Student: How does the starting design sit on its target, a bacterial thioredoxin-like fold domain-containing protein?

Target: MLLSDYSLNIRNEEYPKGNLSSQNILIEYGDYECPYSRLGYRYVQKFLKEEADLKFIFRHFPIKKKHPHAEMCAEAALCAGDQGKFWEMHDLMFADNQNLSRERLEEFAQELDLDRRKFHVDLDSHIFLSWVQQDFRSGVKNGVNDTPTFFMNETKYEGKLAYKELLAFITNHKLS

Starting minibinder: SKEERKRKTKELAAELLELLKREGQKDGIAILKEQQEISDDPFDILAAMQVALFAMPDSSEEVKRRKEEFYATIAELRK

Computed backbone of the complex, before any changes:
Amino acid sequence: MLLSDYSLNIRNEEYPKGNLSSQNILIEYGDYECPYSRLGYRYVQKFLKEEADLKFIFRHFPIKKKHPHAEMCAEAALCAGDQGKFWEMHDLMFADNQNLSRERLEEFAQELDLDRRKFHVDLDSHIFLSWVQQDFRSGVKNGVNDTPTFFMNETKYEGKLAYKELLAFITNHKLS
Amino acid sequence: SKEERKRKTKELAAELLELLKREGQKDGIAILKEQQEISDDPFDILAAMQVALFAMPDSSEEVKRRKEEFYATIAELRK
């Protein structure tokens, strides 16, 4: 069995947010063009402000049949991440997730003062597509079939996308 | 201004709730009302509105037009 290919454990190359020392890990599988994932994004921002003992990981689950630019957006986040701006690009894309085109992503790269030539070349050459595909396959293996899907300490959230219900789930599944 | 965005977002949410009620959109109502209860941040409320609009069927040309108008106004309020 290949280690970490389908794991819910954090991979070394990933970009954690929140309390980086926490053993309580919230994982979201999300899609930058998904309206529900955008609402999930707002929920997570509130969770991280209100929950001091929480580490957050966002994993890419682009639903290409529904969202034509979702895979490109996932790659763009990682291209920005390679230049130290993963969360900044993540925030820009969710702020404007209804009109995400290649042109818009290049505008975001300029706004973030990225090396635009590198961003352009990396995105065109699909340097991070394998990471996106790894996230997607790990999602499928772990029962993800729509976005957003949340896991708290390896337990999948099966409820509605409702703030209070999800927060209660997170709280109830924290490690002591 | 930040205060004008908050006021306009609150007004737009009230208009959308009326449409959602008319169209029997219980889940969209619940999502939007929860965000109004727990957040003063207009961007949280705008995100909930986007979800409620997305989930509402295009039941008539009038509903489709209203949804397009809501989406346009939400986009302006995000600027």

Tutor: Mainly through two helices. On binder helix 2, Glu34 hydrogen-bonds to the backbone of target Tyr163 and Lys164. On helix 3, Ala47, Val51 and Phe54 cover target Pro35, Tyr36 and Leu39, while Asp44 pairs with target Arg42. All structures and outcomes here are computed predictions, not measurements.

Student: What happens if the binder takes E34N and D44H?

Tutor: Computed binding drops sharply, and no reliable pose emerges. Asparagine may be too short for Glu34's backbone hydrogen bonds, and histidine lacks the negative charge that pairs with target Arg42. Either could be responsible.

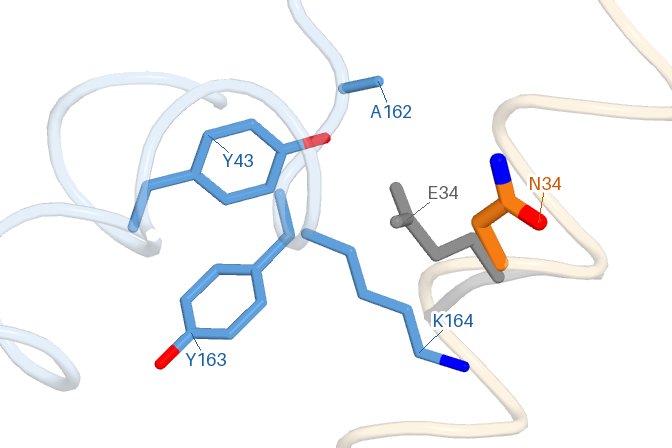
E34N on the baseline pose near target Tyr163 and Lys164, with the old side chain gray, the new one orange and target residues blue. Throughout, dashed lines are the polar contacts of just the one model drawn; the description keeps to bonds found in a majority of the models.

Student: How about S39R with F43Y?

Tutor: The calculation strongly disfavors them, and the pose becomes uncertain. Binder Ser39 only grazes target Lys46, and binder Phe43 only grazes target Arg42. An added arginine might repel that basic patch, but such faint contacts explain little.

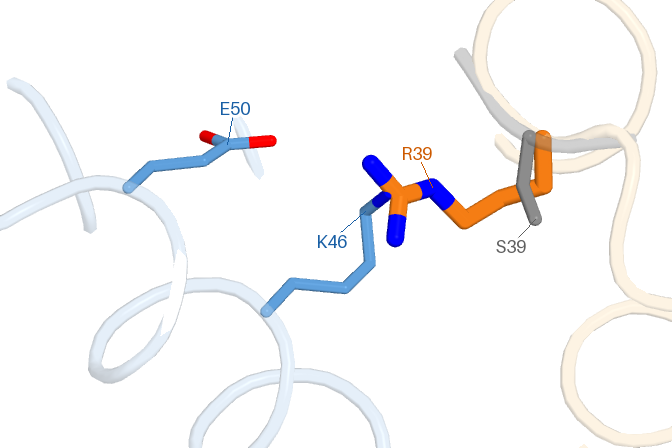
S39R on the baseline pose near target Lys46 and Glu50.

Student: And F54Y with A55G?

Tutor: Predicted binding is improved, so this becomes the baseline. Binder Tyr54 rests on target Pro35 and Tyr36 as phenylalanine does, and position 55 still just brushes target Tyr36. The unchanged contacts don't reveal which substitution helps.

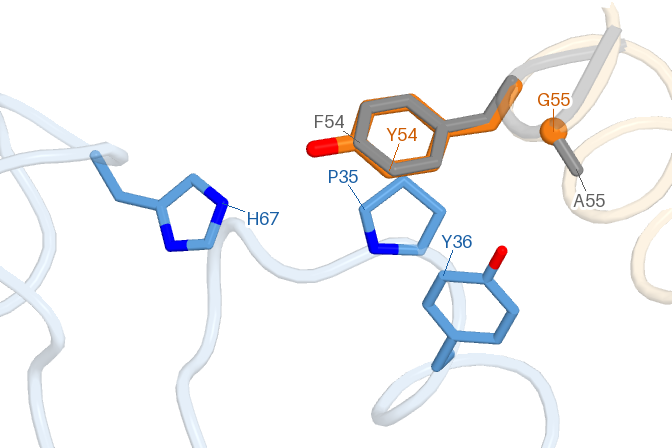
F54Y and A55G near target Pro35, Tyr36 and His67.

Student: What do Q50Y and G55W do?

Tutor: They are predicted to impair binding severely, leaving no dependable pose. In the baseline, Gln50 on helix 3 hydrogen-bonds to target Arg38 and Asn97. Two large rings may disrupt those bonds or crowd the surface around target Pro35 and Tyr36.

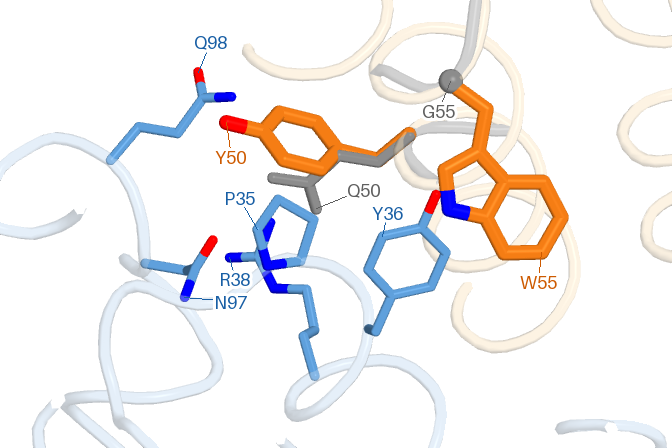
Q50Y and G55W on the baseline pose near target Pro35, Tyr36, Arg38 and Asn97.

Student: What about D44S alone?

Tutor: Computed binding goes down a long way. Binder Asp44 forms a salt bridge with target Arg42, whereas the short, neutral serine hardly reaches it. This single substitution suggests that the charge pair matters.

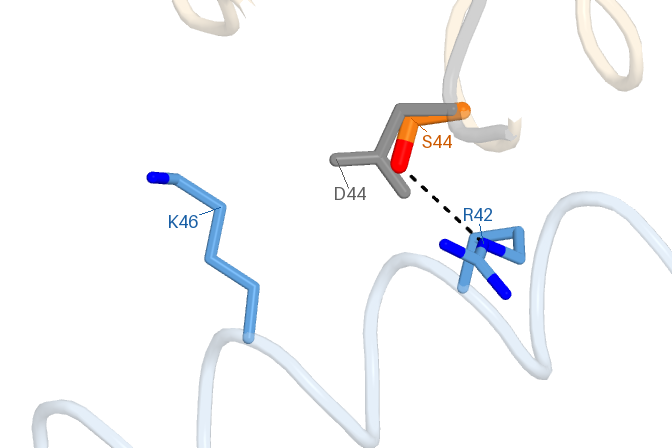
D44S near target Arg42 and Lys46.

Student: And S1G?

Tutor: Predicted binding is essentially unchanged, and the baseline stays. Neither residue at the binder's N-terminus makes lasting contact with the target.

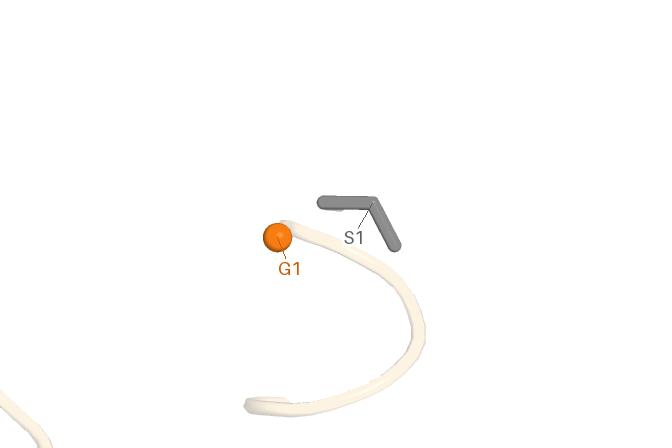
S1G, with no target residue close enough to be drawn.

Student: How does the step with E34I and Q50T fare?

Tutor: It is heavily disfavored by the calculation, with no trustworthy pose. Isoleucine's side chain cannot hydrogen-bond to the backbone of target Tyr163 and Lys164, and threonine may fall short of target Arg38 and Asn97. Both helices could be losing polar contacts.

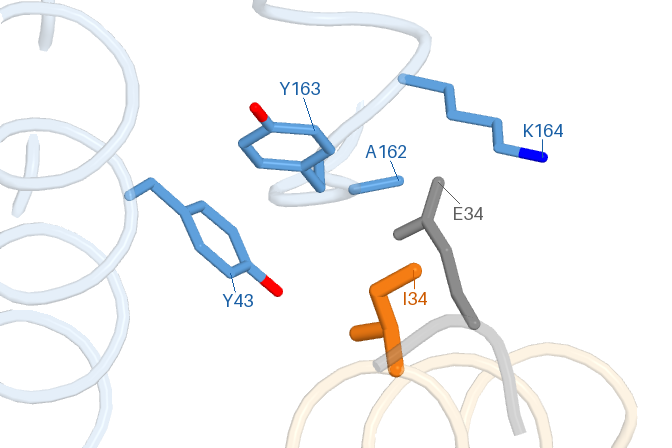
E34I near target Ala162, Tyr163 and Lys164.

Student: Suppose we take A47R and R78H?

Tutor: Predicted binding is greatly reduced, and the binder cannot be placed with confidence. Its small Ala47 sits against target Leu39, between target Arg38 and Arg42, probably a poor home for a long cation. R78H on helix 4 should ease a like-charge approach to target Arg38, but its own effect is hidden.

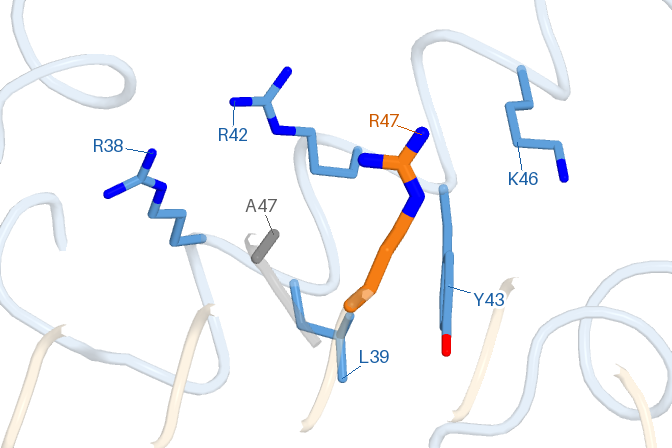
A47R near target Arg38, Leu39 and Arg42.

Student: What does V51A do?

Tutor: It is predicted to strengthen binding and joins the baseline. The alanine keeps valine's contacts with target Pro35, Tyr36 and Leu39. Binder Tyr54 gains a hydrogen bond to target His67, while binder Gln50 loses its bond to target Asn97. Perhaps the smaller side chain lets helix 3 settle more comfortably.

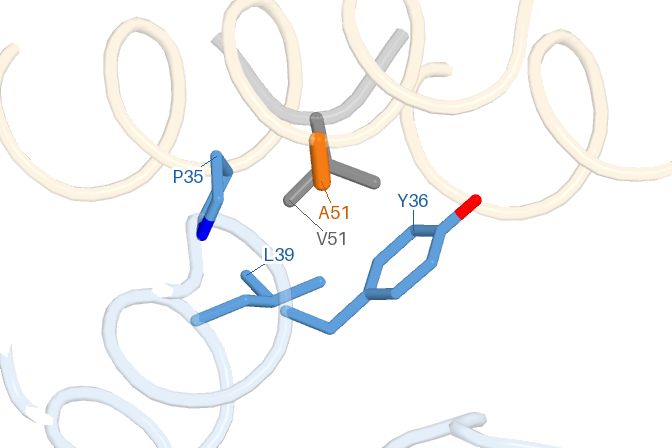
V51A near target Pro35, Tyr36 and Leu39.

Student: And D41Y together with A47W?

Tutor: Computed binding falls steeply. Binder loop position 41 has no persistent contact before or after. Binder Trp47 keeps alanine's contact with target Arg38 and also reaches target Asp96 and Gln98. Those extra contacts don't explain the loss, though the bulky ring may hinder close seating, and an acidic group is gone too.

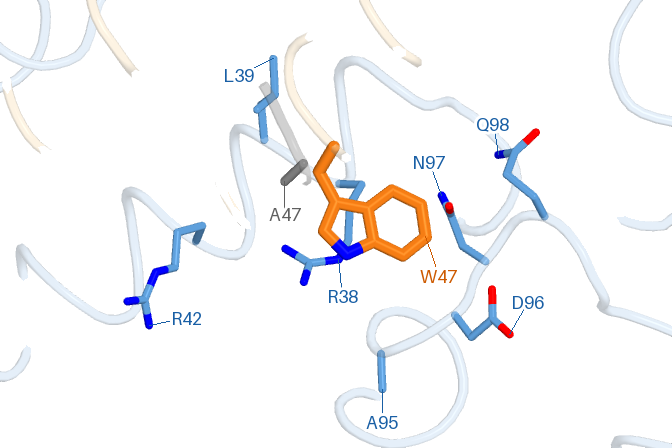
A47W near target Arg38, Asp96 and Gln98.

Student: What comes of A51G with Y54F?

Tutor: They are predicted to weaken binding greatly. The pose shifts, both positions leave target Pro35 and Tyr36, and binder Asp27 loses a salt bridge with target Lys160. Glycine removes a packing methyl and may loosen the helix, while phenylalanine cannot hydrogen-bond to target His67. Their shares can't be separated.

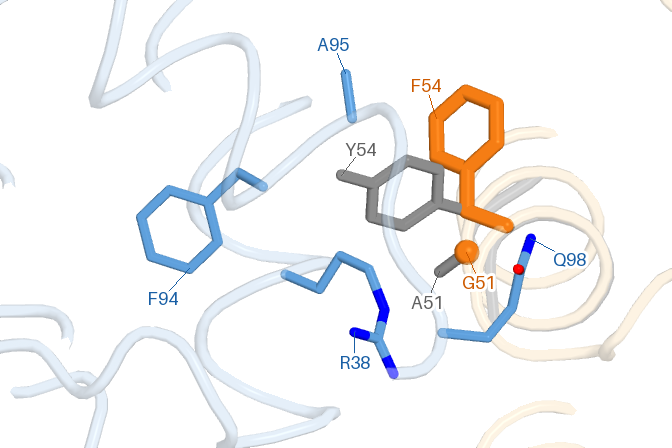
Y54F and A51G, with the old binder laid onto the new pose, near target Arg38, Phe94, Ala95 and Gln98.

Student: How about Q36L and Q50E?

Tutor: The calculation favors the pair, and both are carried forward. Binder Gln50 by now only skims target Pro35, whereas Glu50 forms a salt bridge with target Arg38. That is the likelier source of the gain, since binder position 36 stays off the interface, though leucine could help helix 2 itself.

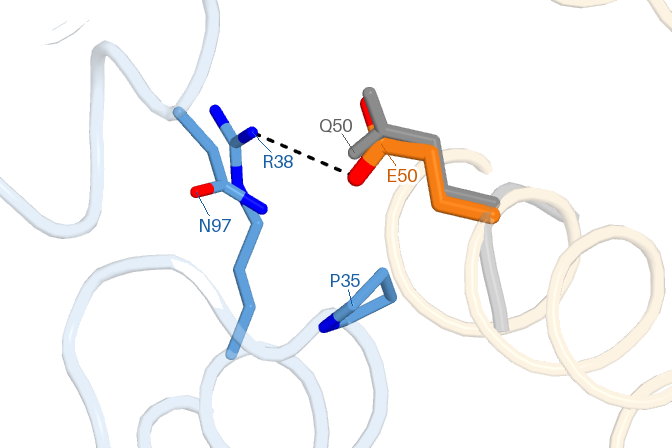
Q50E near target Pro35, Arg38 and Asn97.

Student: What about D27N with E34R?

Tutor: Predicted binding is much reduced, and no convincing pose remains. Neutralizing binder Asp27 gives up the charge that pairs with target Lys160. Arginine at 34 also puts a hydrogen-bond donor where the backbone of target Tyr163 and Lys164 appears to need an acceptor.

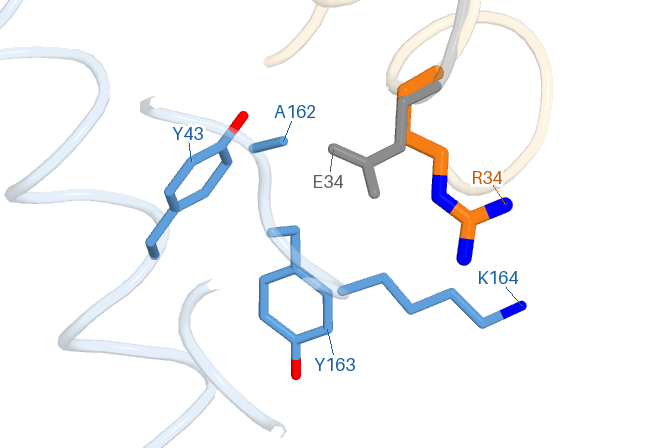
E34R near target Ala162, Tyr163 and Lys164.

Student: And Q35M with D44R?

Tutor: Computed binding goes far down, without a reliable pose. Binder Gln35 only lightly meets target Tyr43, Lys46 and Tyr163, but binder Asp44 now bridges both target Arg42 and Lys46. Reversing its charge would plausibly turn attraction into repulsion.

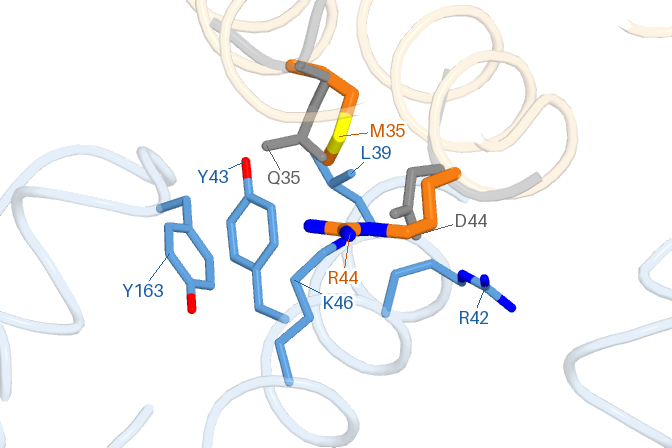
D44R and Q35M on the baseline pose near target Arg42, Tyr43 and Lys46.

Student: What does Q35M do by itself?

Tutor: It is predicted to improve binding and enters the baseline, which points to D44R as the cause of the previous loss. The flexible, nonpolar methionine lies against target Tyr43. Binder Ile38 also gains packing on target Lys46, as do binder Asp44 and Ala47 on target Arg42, suggesting a snugger fit.

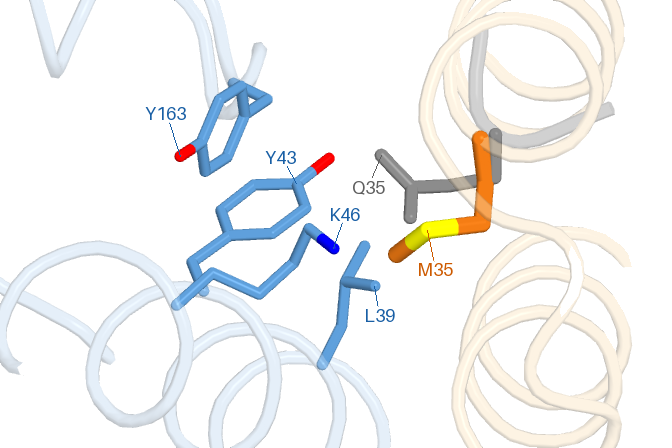
Q35M near target Leu39, Tyr43, Lys46 and Tyr163.

Student: Then M35E with I38V?

Tutor: This step is strongly disfavored by the calculation. Binder Glu35 gains a salt bridge with target Lys46 but gives up target Tyr43. The shorter Val38 touches target Lys164 instead of Lys46 and Tyr163, and binder Ile31 comes off target Leu39. The new charge pair apparently cannot repay the lost packing.

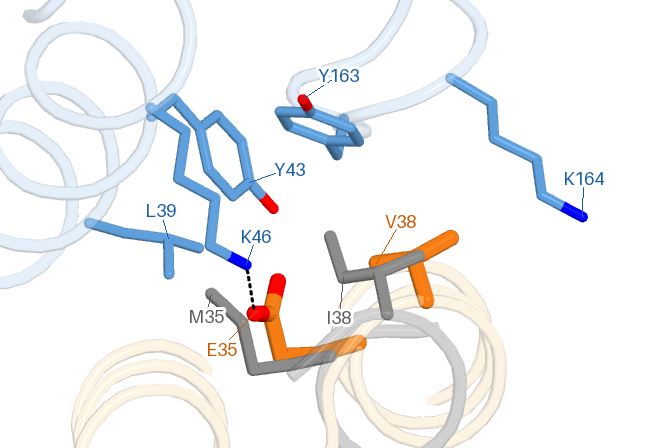
I38V and M35E near target Tyr43, Lys46, Tyr163 and Lys164.

Student: What happens with E34Q?

Tutor: It is predicted to impair binding substantially. The binder adopts a different pose, with Gln34 bonding to the backbone of target Pro62 and Lys64 instead of Tyr163 and Lys164. Glutamine is nearly glutamate's size, so the original site seems to need the charged carboxylate.

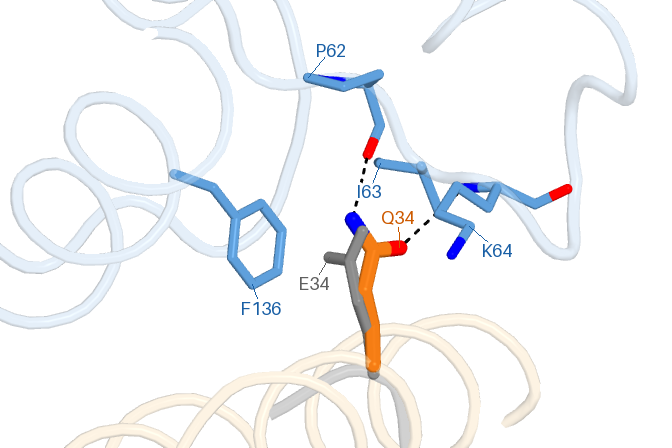
E34Q, with the old binder laid onto the new pose, near target Pro62, Lys64 and Phe136.

Student: And D44S on this baseline?

Tutor: Computed binding again drops sharply, this time with no credible pose. Serine cannot form the salt bridges to target Arg42 and Lys46, and the accumulated gains don't appear to compensate.

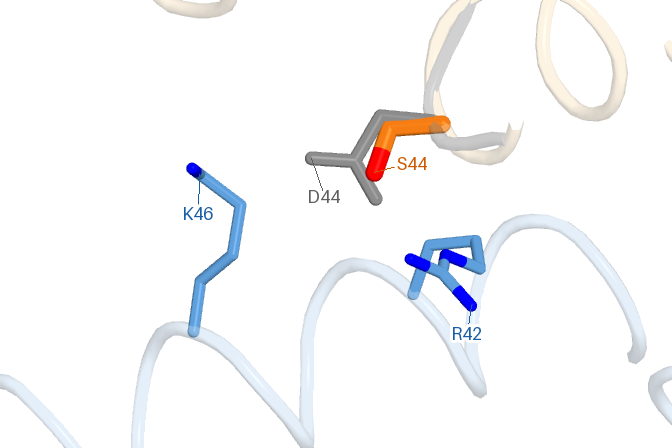
D44S on the baseline pose near target Arg42 and Lys46.

Student: Which design comes out best overall?

Tutor: The one carrying Q35M, Q36L, Q50E, V51A, F54Y and A55G. Its interface is confidently modelled, and its predicted binding is far better than the start's.

Final design: SKEERKRKTKELAAELLELLKREGQKDGIAILKEMLEISDDPFDILAAMEAALYGMPDSSEEVKRRKEEFYATIAELRK

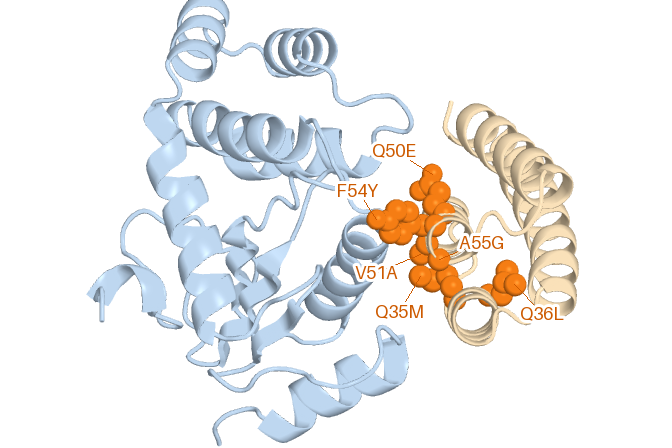
The final complex, with the target pale blue, the binder pale orange and side chains that differ from the start as orange spheres.

Student: So what does this target want from a binder?

Tutor: The predictions favor acidic groups around a closely fitted nonpolar center. The clearest cases are binder Glu34, against the backbone of target Tyr163 and Lys164, and binder Asp44, between target Arg42 and Lys46. Binder Glu50 pairs with target Arg38, and binder Asp27, Glu37 and Asp41 add salt bridges, though none of these four is tested alone.

In the center, they favor binder Met35 on target Tyr43 and a small Ala51 on target Tyr36 and Leu39. With less direct evidence, they support keeping binder Ile38 against target Lys46 and Tyr163, binder Ala47 against target Leu39, and binder Tyr54 over target Pro35 and Tyr36, within reach of His67.

They argue against neutralizing or reversing the charge at binder positions 34 and 44. Judging from paired substitutions, they also disfavor bulk at 47, glycine at 51, and trading helix 2's nonpolar packing for another salt bridge.